The target is a muconolactone isomerase domain-containing protein from Hyphomicrobiales.

Target sequence: MKFLAIAKLQAPREQLAQYMPKEPAATLKLYVDGILEQFWFAENVGPVFLLSVESAEAARVALATLPLTAANLVVYDLLPLGPLVPLGKLIPAA

Starting minibinder sequence: GEEAEEEIEAVLEGLSGEDAWPIRYFLSWVEAASWLVREAREQNPDARRVRRALRRFLRRFARAIERYAGDSPELKAALRRLLEEFEELAQ

Modelled complex:
Amino acid sequence: MKFLAIAKLQAPREQLAQYMPKEPAATLKLYVDGILEQFWFAENVGPVFLLSVESAEAARVALATLPLTAANLVVYDLLPLGPLVPLGKLIPAA
Amino acid sequence: GEEAEEEIEAVLEGLSGEDAWPIRYFLSWVEAASWLVREAREQNPDARRVRRALRRFLRRFARAIERYAGDSPELKAALRRLLEEFEELAQ
């Protein structure tokens, strides 16, 4: 399954500095392990992760390994993604 | 490396904290990727796949960050130099 994880900062950016570069390093481990598929930087929001995991629970477990999340300085909103099902039904199987 | 990072910091001193923050955030990712590359080389043969993945990730991130560099050719050049230094490390 695919999930967008949208970061919501719970603290000023100055408090995040003590976790740099530990937070990016933990995040990049998720990337090399195939859990984090893609990363965007959304204006006025922050990082947005595309996660490839089996469930919403697996997504939250993975995000909980991140230092900022463990410290309650960031919370991630999860948006489950699926295929474009309506469009798929408009294009008959060949 | 450290030299390109210092060039970037010098340019960022002229910006507000809000304008500078995305670029400083990117710098922390380059540092983290550099740590992972060095760690992977110490531990192992699979380092080539990890290094390639990290190069691809940082190139994508660098392109996304360029819009936060505004119209500063100096900052854009320093960001490209930083990425080049990482790619040299990650070879």

All structures and binding outcomes described here are computational predictions, and none comes from an assay.

## Serine at 53

Ala53, in the binder's third helix, only grazes target Tyr31. What happens to binding when the binder carries p.Ala53Ser?

Predicted binding stays about level. Serine rests more fully against Tyr31, but that small addition seems to count for little. The starting sequence remains the working design.

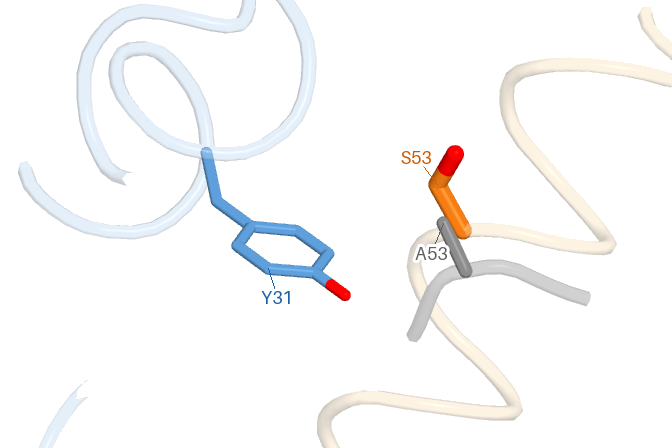
Replacement p.Ala53Ser beside target Tyr31, with the old side chain in gray, the new one in orange and the target in blue. The close-ups each come from a single predicted structure, whose polar contacts are dashed; the description keeps to bonds found in a majority of the models.

## Aspartate at 28, isoleucine at 32

In the binder's second helix, Ser28 brushes target Met20, Pro21 and Pro24, while Ala32 sits against target Pro24 and Ala25. Is the mutant with p.Ser28Asp and p.Ala32Ile predicted to bind more strongly?

No, it appears to bind more weakly and is dropped. Ile32 keeps alanine's partners, but Asp28 finds no steady contact, and binder Trp29 loses target Thr27. Either a charge beside nonpolar residues or extra bulk at 32 could be responsible.

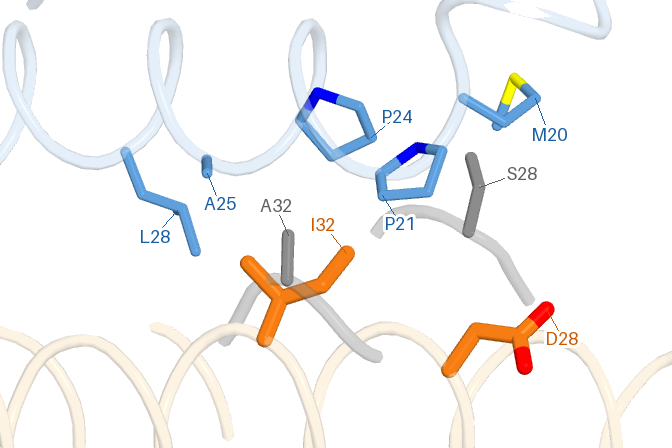
Replacements p.Ser28Asp and p.Ala32Ile near target Met20, Pro21, Pro24 and Ala25.

## Tyrosine at 29, serine at 53, phenylalanine at 89

Binder Trp29 lies against target Pro24, Thr27, Leu28 and Phe39. Binder Ala53 grazes Tyr31, and Leu89, in the fourth helix, has no steady target contact. Are p.Trp29Tyr, p.Ala53Ser and p.Leu89Phe together harmful or helpful to the complex?

Helpful, by prediction, and this mutant becomes the working design. Tyr29 keeps just Pro24 and Leu28, Ser53 meets Tyr31, and Phe89 stays off the target. Since Ser53 alone was neutral, the smaller ring at 29 may fit better, though an indirect effect of Phe89 is also possible.

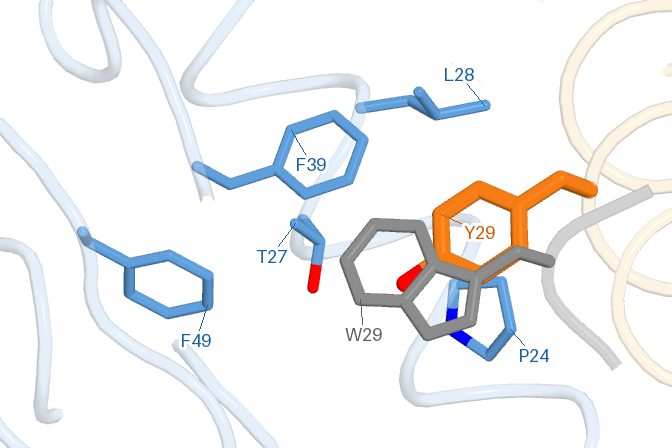
Replacement p.Trp29Tyr among target Pro24, Thr27, Leu28 and Phe39.

## Valines at 33 and 54, histidine at 60

Binder Ala33 skims target Leu28, Leu54 presses on target Leu28 and Val32, and Arg60 hydrogen-bonds to target Gln38. What is the expected affinity change with p.Ala33Val, p.Leu54Val and p.Arg60His?

A large decrease, so none is kept. Val33 reaches Leu28 and His60 preserves the hydrogen bond, but Val54 loses steady contact. The binder shifts, and its Leu36 leaves target Leu28 and Lys29. Shortening the hydrophobic side chain at 54 is a plausible cause, although it is not tested alone.

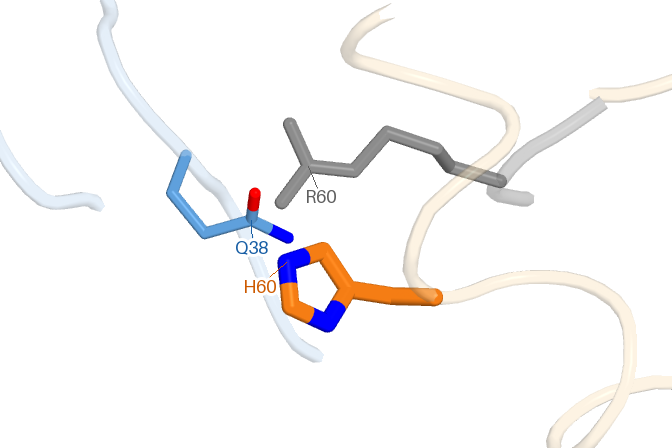
Replacement p.Arg60His beside target Gln38.

## Phenylalanine at 36, glutamine at 39, tyrosine at 57

Binder Leu36 covers target Leu28 and Lys29, Glu39 lightly touches that lysine, and Phe57 nestles among target Leu28, Tyr31 and Phe39. How do p.Leu36Phe, p.Glu39Gln and p.Phe57Tyr change affinity?

They are predicted to lower it sharply and are discarded. Both new rings keep the old partners, while Gln39 has no steady contact. Binder Leu54 loses Leu28, and binder Arg49 loses its hydrogen bond to the backbone of target Val32. The larger side chains may nudge the third helix out of place.

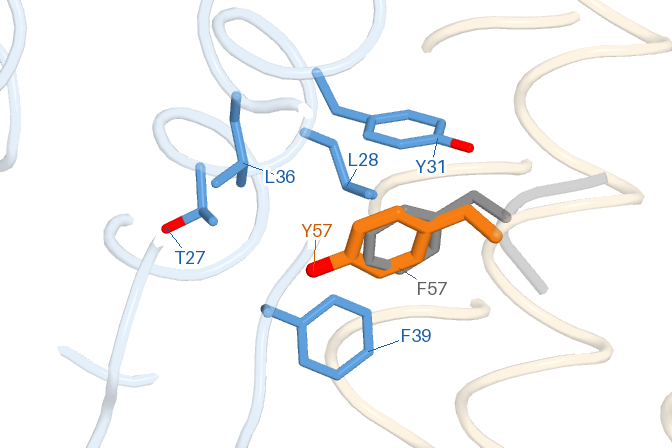
Replacement p.Phe57Tyr among target Thr27, Leu28, Tyr31 and Phe39.

## Leucine at 57

The ring of binder Phe57 spans target Leu28, Tyr31 and Phe39. What happens to binding with p.Phe57Leu alone?

Predicted binding deteriorates greatly, so phenylalanine stays. Leu57 touches Tyr31 and Phe39 but misses Leu28. Binder Ser53 gains a backbone hydrogen bond to Tyr31, yet the Arg49 bond and the contact between binder Leu36 and target Lys29 disappear. Leucine is probably too small to fill this hydrophobic site.

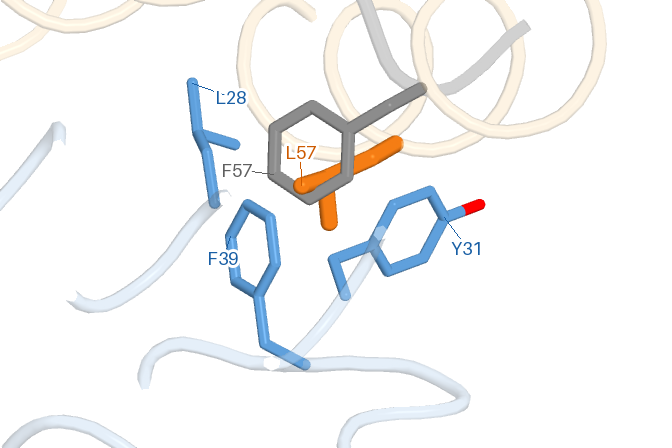
Replacement p.Phe57Leu with target Leu28, Tyr31 and Phe39.

## Leucine at 32

Binder Ala32 sets its methyl group against target Pro24 and Ala25. Is the p.Ala32Leu mutant predicted to bind more strongly?

No, it appears to bind far more weakly, and alanine is retained. The mutant has no reliable modelled position on the target. The helices probably approach too closely here for a large side chain, which also fits the earlier loss with isoleucine.

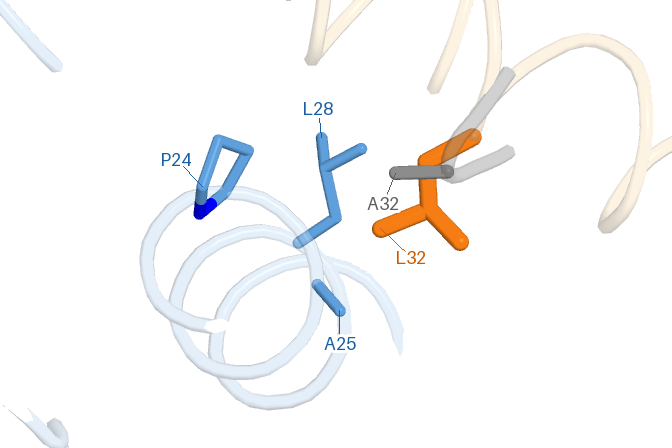
Replacement p.Ala32Leu facing target Pro24, Ala25 and Leu28.

## Serine at 32, tyrosines at 36 and 61

Binder Ala32 touches target Pro24 and Ala25, Leu36 touches target Leu28 and Lys29, and Phe61 touches target Phe39. Is combining p.Ala32Ser, p.Leu36Tyr and p.Phe61Tyr harmful or helpful?

Harmful, in the prediction, and the working design stands. Every new residue keeps the same partners, so the contacts do not explain the loss. Each adds a hydroxyl, which can be costly to bury without a hydrogen-bond partner.

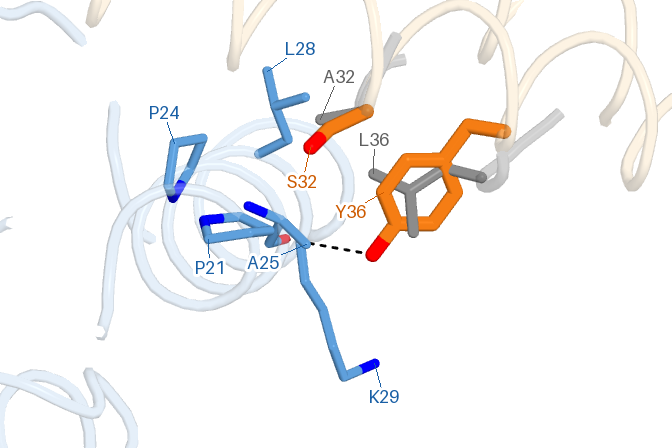
Replacements p.Ala32Ser and p.Leu36Tyr along target Pro24, Ala25, Leu28 and Lys29.

## Phenylalanine at 36

Binder Leu36 lies over target Leu28 and Lys29. What is the expected affinity change for p.Leu36Phe by itself?

A large decrease, so leucine stays. Phe36 keeps both partners and contacts appear elsewhere, including a hydrogen bond from binder Tyr29 to target Thr27, but the Arg49 bond is lost again. A rigid ring may seat the binder less well. Size alone is an incomplete explanation, since the mutant containing Tyr36 suffered less.

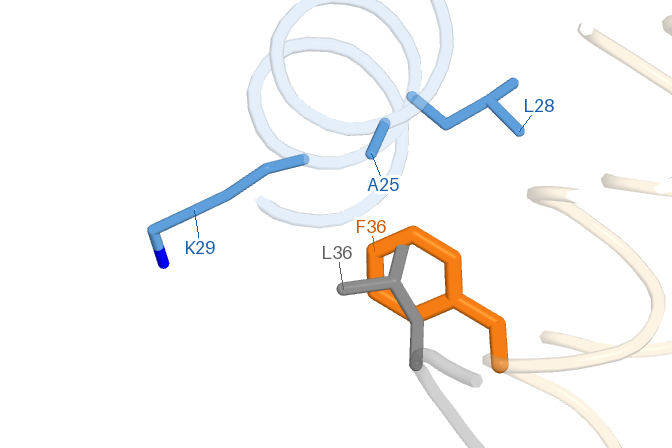
Replacement p.Leu36Phe beside target Ala25, Leu28 and Lys29.

## Methionine at 36, lysine at 54, phenylalanine at 56

Binder Leu36 and Leu54 share target Leu28 and also reach target Lys29 and Val32, respectively. Binder Arg56 brushes Tyr31. How do p.Leu36Met, p.Leu54Lys and p.Arg56Phe change affinity?

Predicted affinity falls steeply, and all are set aside. No dependable bound arrangement emerges. A lysine charge against the nonpolar Leu28 and Val32 is the likeliest problem, though the other replacements may contribute.

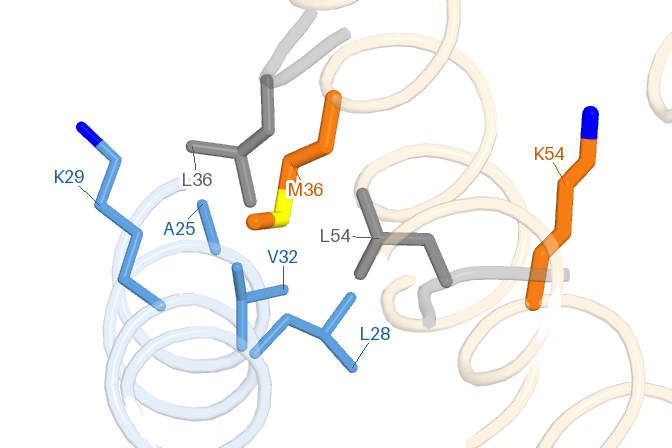
Replacements p.Leu36Met and p.Leu54Lys near target Leu28, Lys29 and Val32.

## Methionine at 29, tyrosine at 53, leucine at 57

Binder Tyr29 rests on target Pro24 and Leu28, Ser53 on Tyr31, and Phe57 on Leu28, Tyr31 and Phe39. What happens to binding with p.Tyr29Met, p.Ser53Tyr and p.Phe57Leu?

Predicted binding deteriorates severely, and the mutant is not kept. Its placement on the target is uncertain. Leu57 was already costly alone, and losing the ring at 29 or crowding position 53 could add to that.

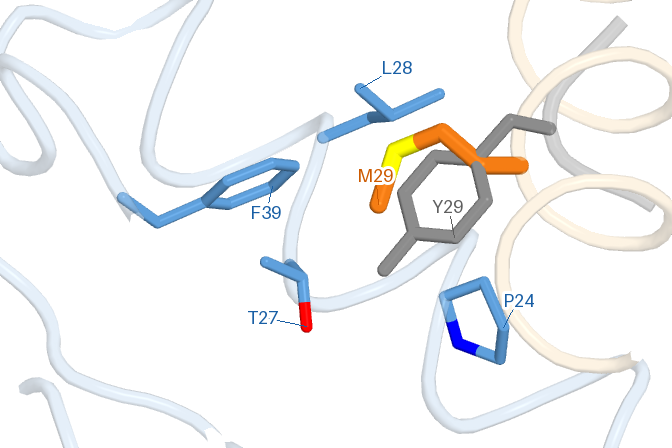
Replacement p.Tyr29Met among target Pro24, Thr27, Leu28 and Phe39.

## Valine at 61

Binder Phe61, on the third helix, leans against target Phe39. Is the p.Phe61Val mutant predicted to bind more strongly?

No, it appears to bind much more weakly and is dropped. Val61 still touches Phe39, but the Arg49 bond to target Val32 disappears. Valine is short and branches next to the backbone, so it may underfill the site and support the helix poorly.

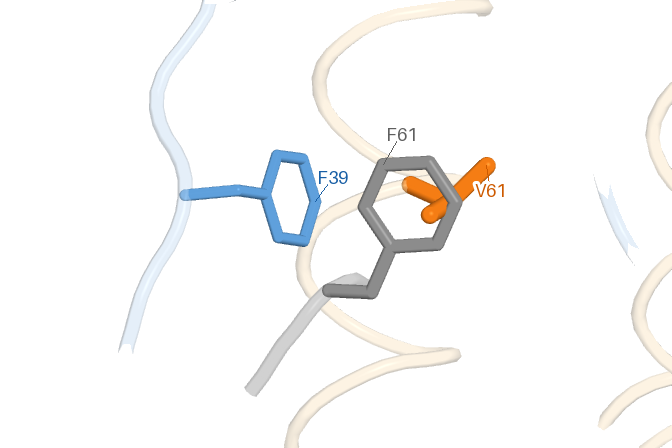
Replacement p.Phe61Val beside target Phe39.

## Leucine at 61

The working design still has Phe61 against target Phe39. Is p.Phe61Leu harmful or helpful to the complex?

It is predicted to help, and this mutant becomes the working design. Leu61 keeps the Phe39 contact, and binder Trp35 now meets target Lys29. Leucine reaches farther than valine, suits a helix, and may fit more comfortably than an aromatic ring.

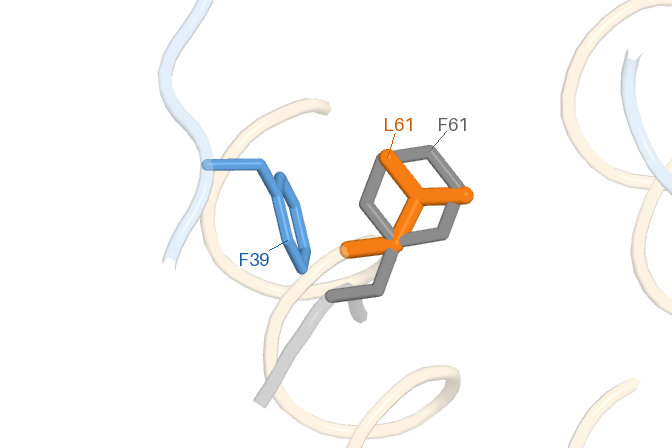
Replacement p.Phe61Leu beside target Phe39.

## Glycine at 25, tyrosine at 56

Binder Tyr25, on the second helix, contacts target Met20, while Arg56 just reaches Tyr31. What is the expected affinity change with p.Tyr25Gly and p.Arg56Tyr?

A large decrease, and neither is carried forward. The mutant cannot be placed on the target with confidence. Glycine removes a packing side chain and tends to loosen helices, but the ring at 56 may also interfere, as the Phe56 mutant fared similarly.

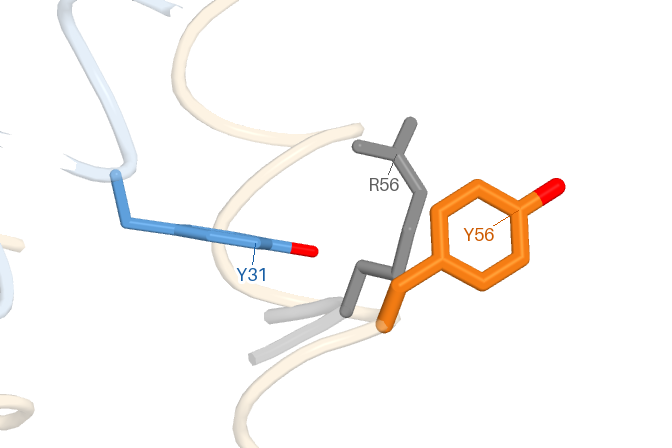
Replacement p.Arg56Tyr beside target Tyr31.

## Glutamate at 60, glutamine at 64

Binder Arg60 hydrogen-bonds to target Gln38 and touches Phe39, both on a strand. A helical turn away, Ala64 makes no steady target contact. How do p.Arg60Glu and p.Ala64Gln change affinity?

They are predicted to raise it, giving a new working design. Glu60 keeps the hydrogen bond and lies against both residues, while Gln64 touches Phe39 and hydrogen-bonds to its backbone. Binder Ser53 gains target Val32 and Phe57 gains Thr27, though Trp35 leaves Lys29. The pair probably anchors the helix to the strand, but their shares cannot be separated.

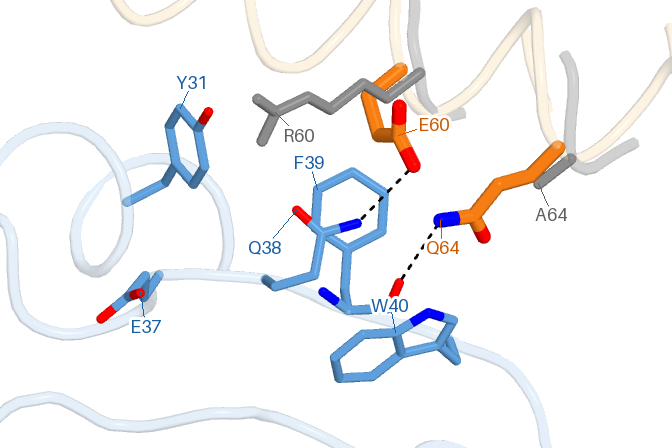
Replacements p.Arg60Glu and p.Ala64Gln along target Gln38, Phe39 and Trp40.

## Methionine at 29, arginine at 57

Binder Tyr29 contacts target Pro24 and Leu28, and Phe57 now contacts Thr27, Leu28, Tyr31 and Phe39. What happens to binding with p.Tyr29Met and p.Phe57Arg?

Predicted binding deteriorates greatly, and both are discarded. Met29 keeps its partners and adds Phe39, but Arg57 gives up Thr27 and Leu28 and reaches Gln38. The binder shifts, losing contacts from Leu36, Ser53 and Glu60. Putting a charge in the hydrophobic site at 57 is the likelier cause.

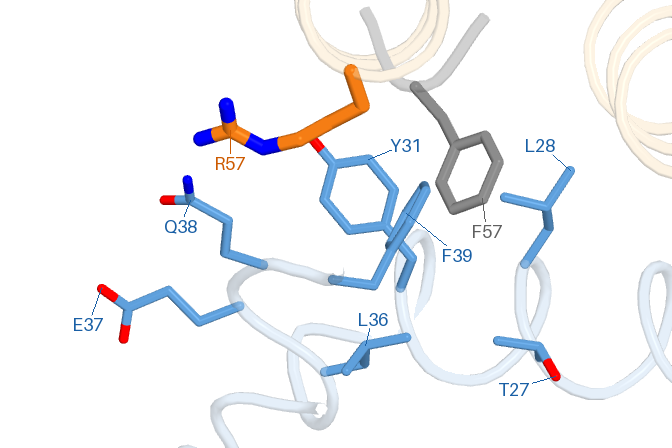
Replacement p.Phe57Arg among target Leu28, Tyr31, Gln38 and Phe39.

## What the target wants

The best design carries p.Trp29Tyr, p.Ala53Ser, p.Arg60Glu, p.Phe61Leu, p.Ala64Gln and p.Leu89Phe. It is predicted to bind far better than the start, with a confidently modelled interface.

Final sequence: GEEAEEEIEAVLEGLSGEDAWPIRYFLSYVEAASWLVREAREQNPDARRVRRSLRRFLRELARQIERYAGDSPELKAALRRLLEEFEEFAQ

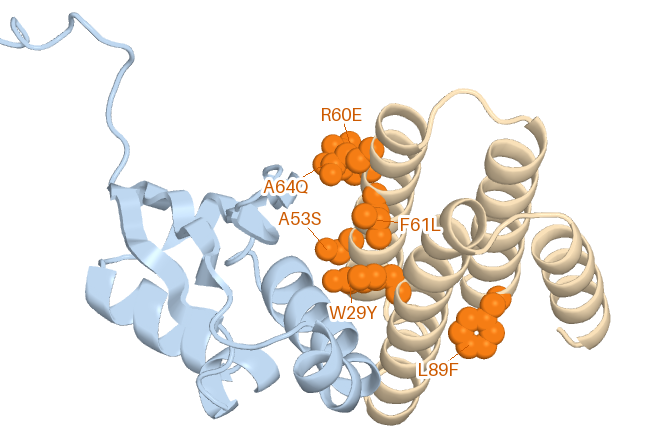
The final complex, with the target in pale blue, the binder in pale orange and the changed side chains as orange spheres.

The predictions favor a closely fitted hydrophobic cover over target Pro24, Leu28, Tyr31, Val32 and Phe39. The binder's second helix supplies Tyr29, a small Ala32 and Leu36. Its third supplies Val50, Leu54, the ring of Phe57 and Leu61, with a small residue at 53.

Around that core, they favor polar side chains that reach hydrogen-bond partners: binder Arg49 to the backbone of target Val32, Glu60 to target Gln38, and Gln64 to the backbone of target Phe39.

The clearest things to avoid, each predicted to be costly alone, are leucine at binder position 32 or 57, phenylalanine at 36 and valine at 61. Evidence from combined replacements also cautions against charge at 54 or 57, shortening 54, glycine at 25 and rings at 56.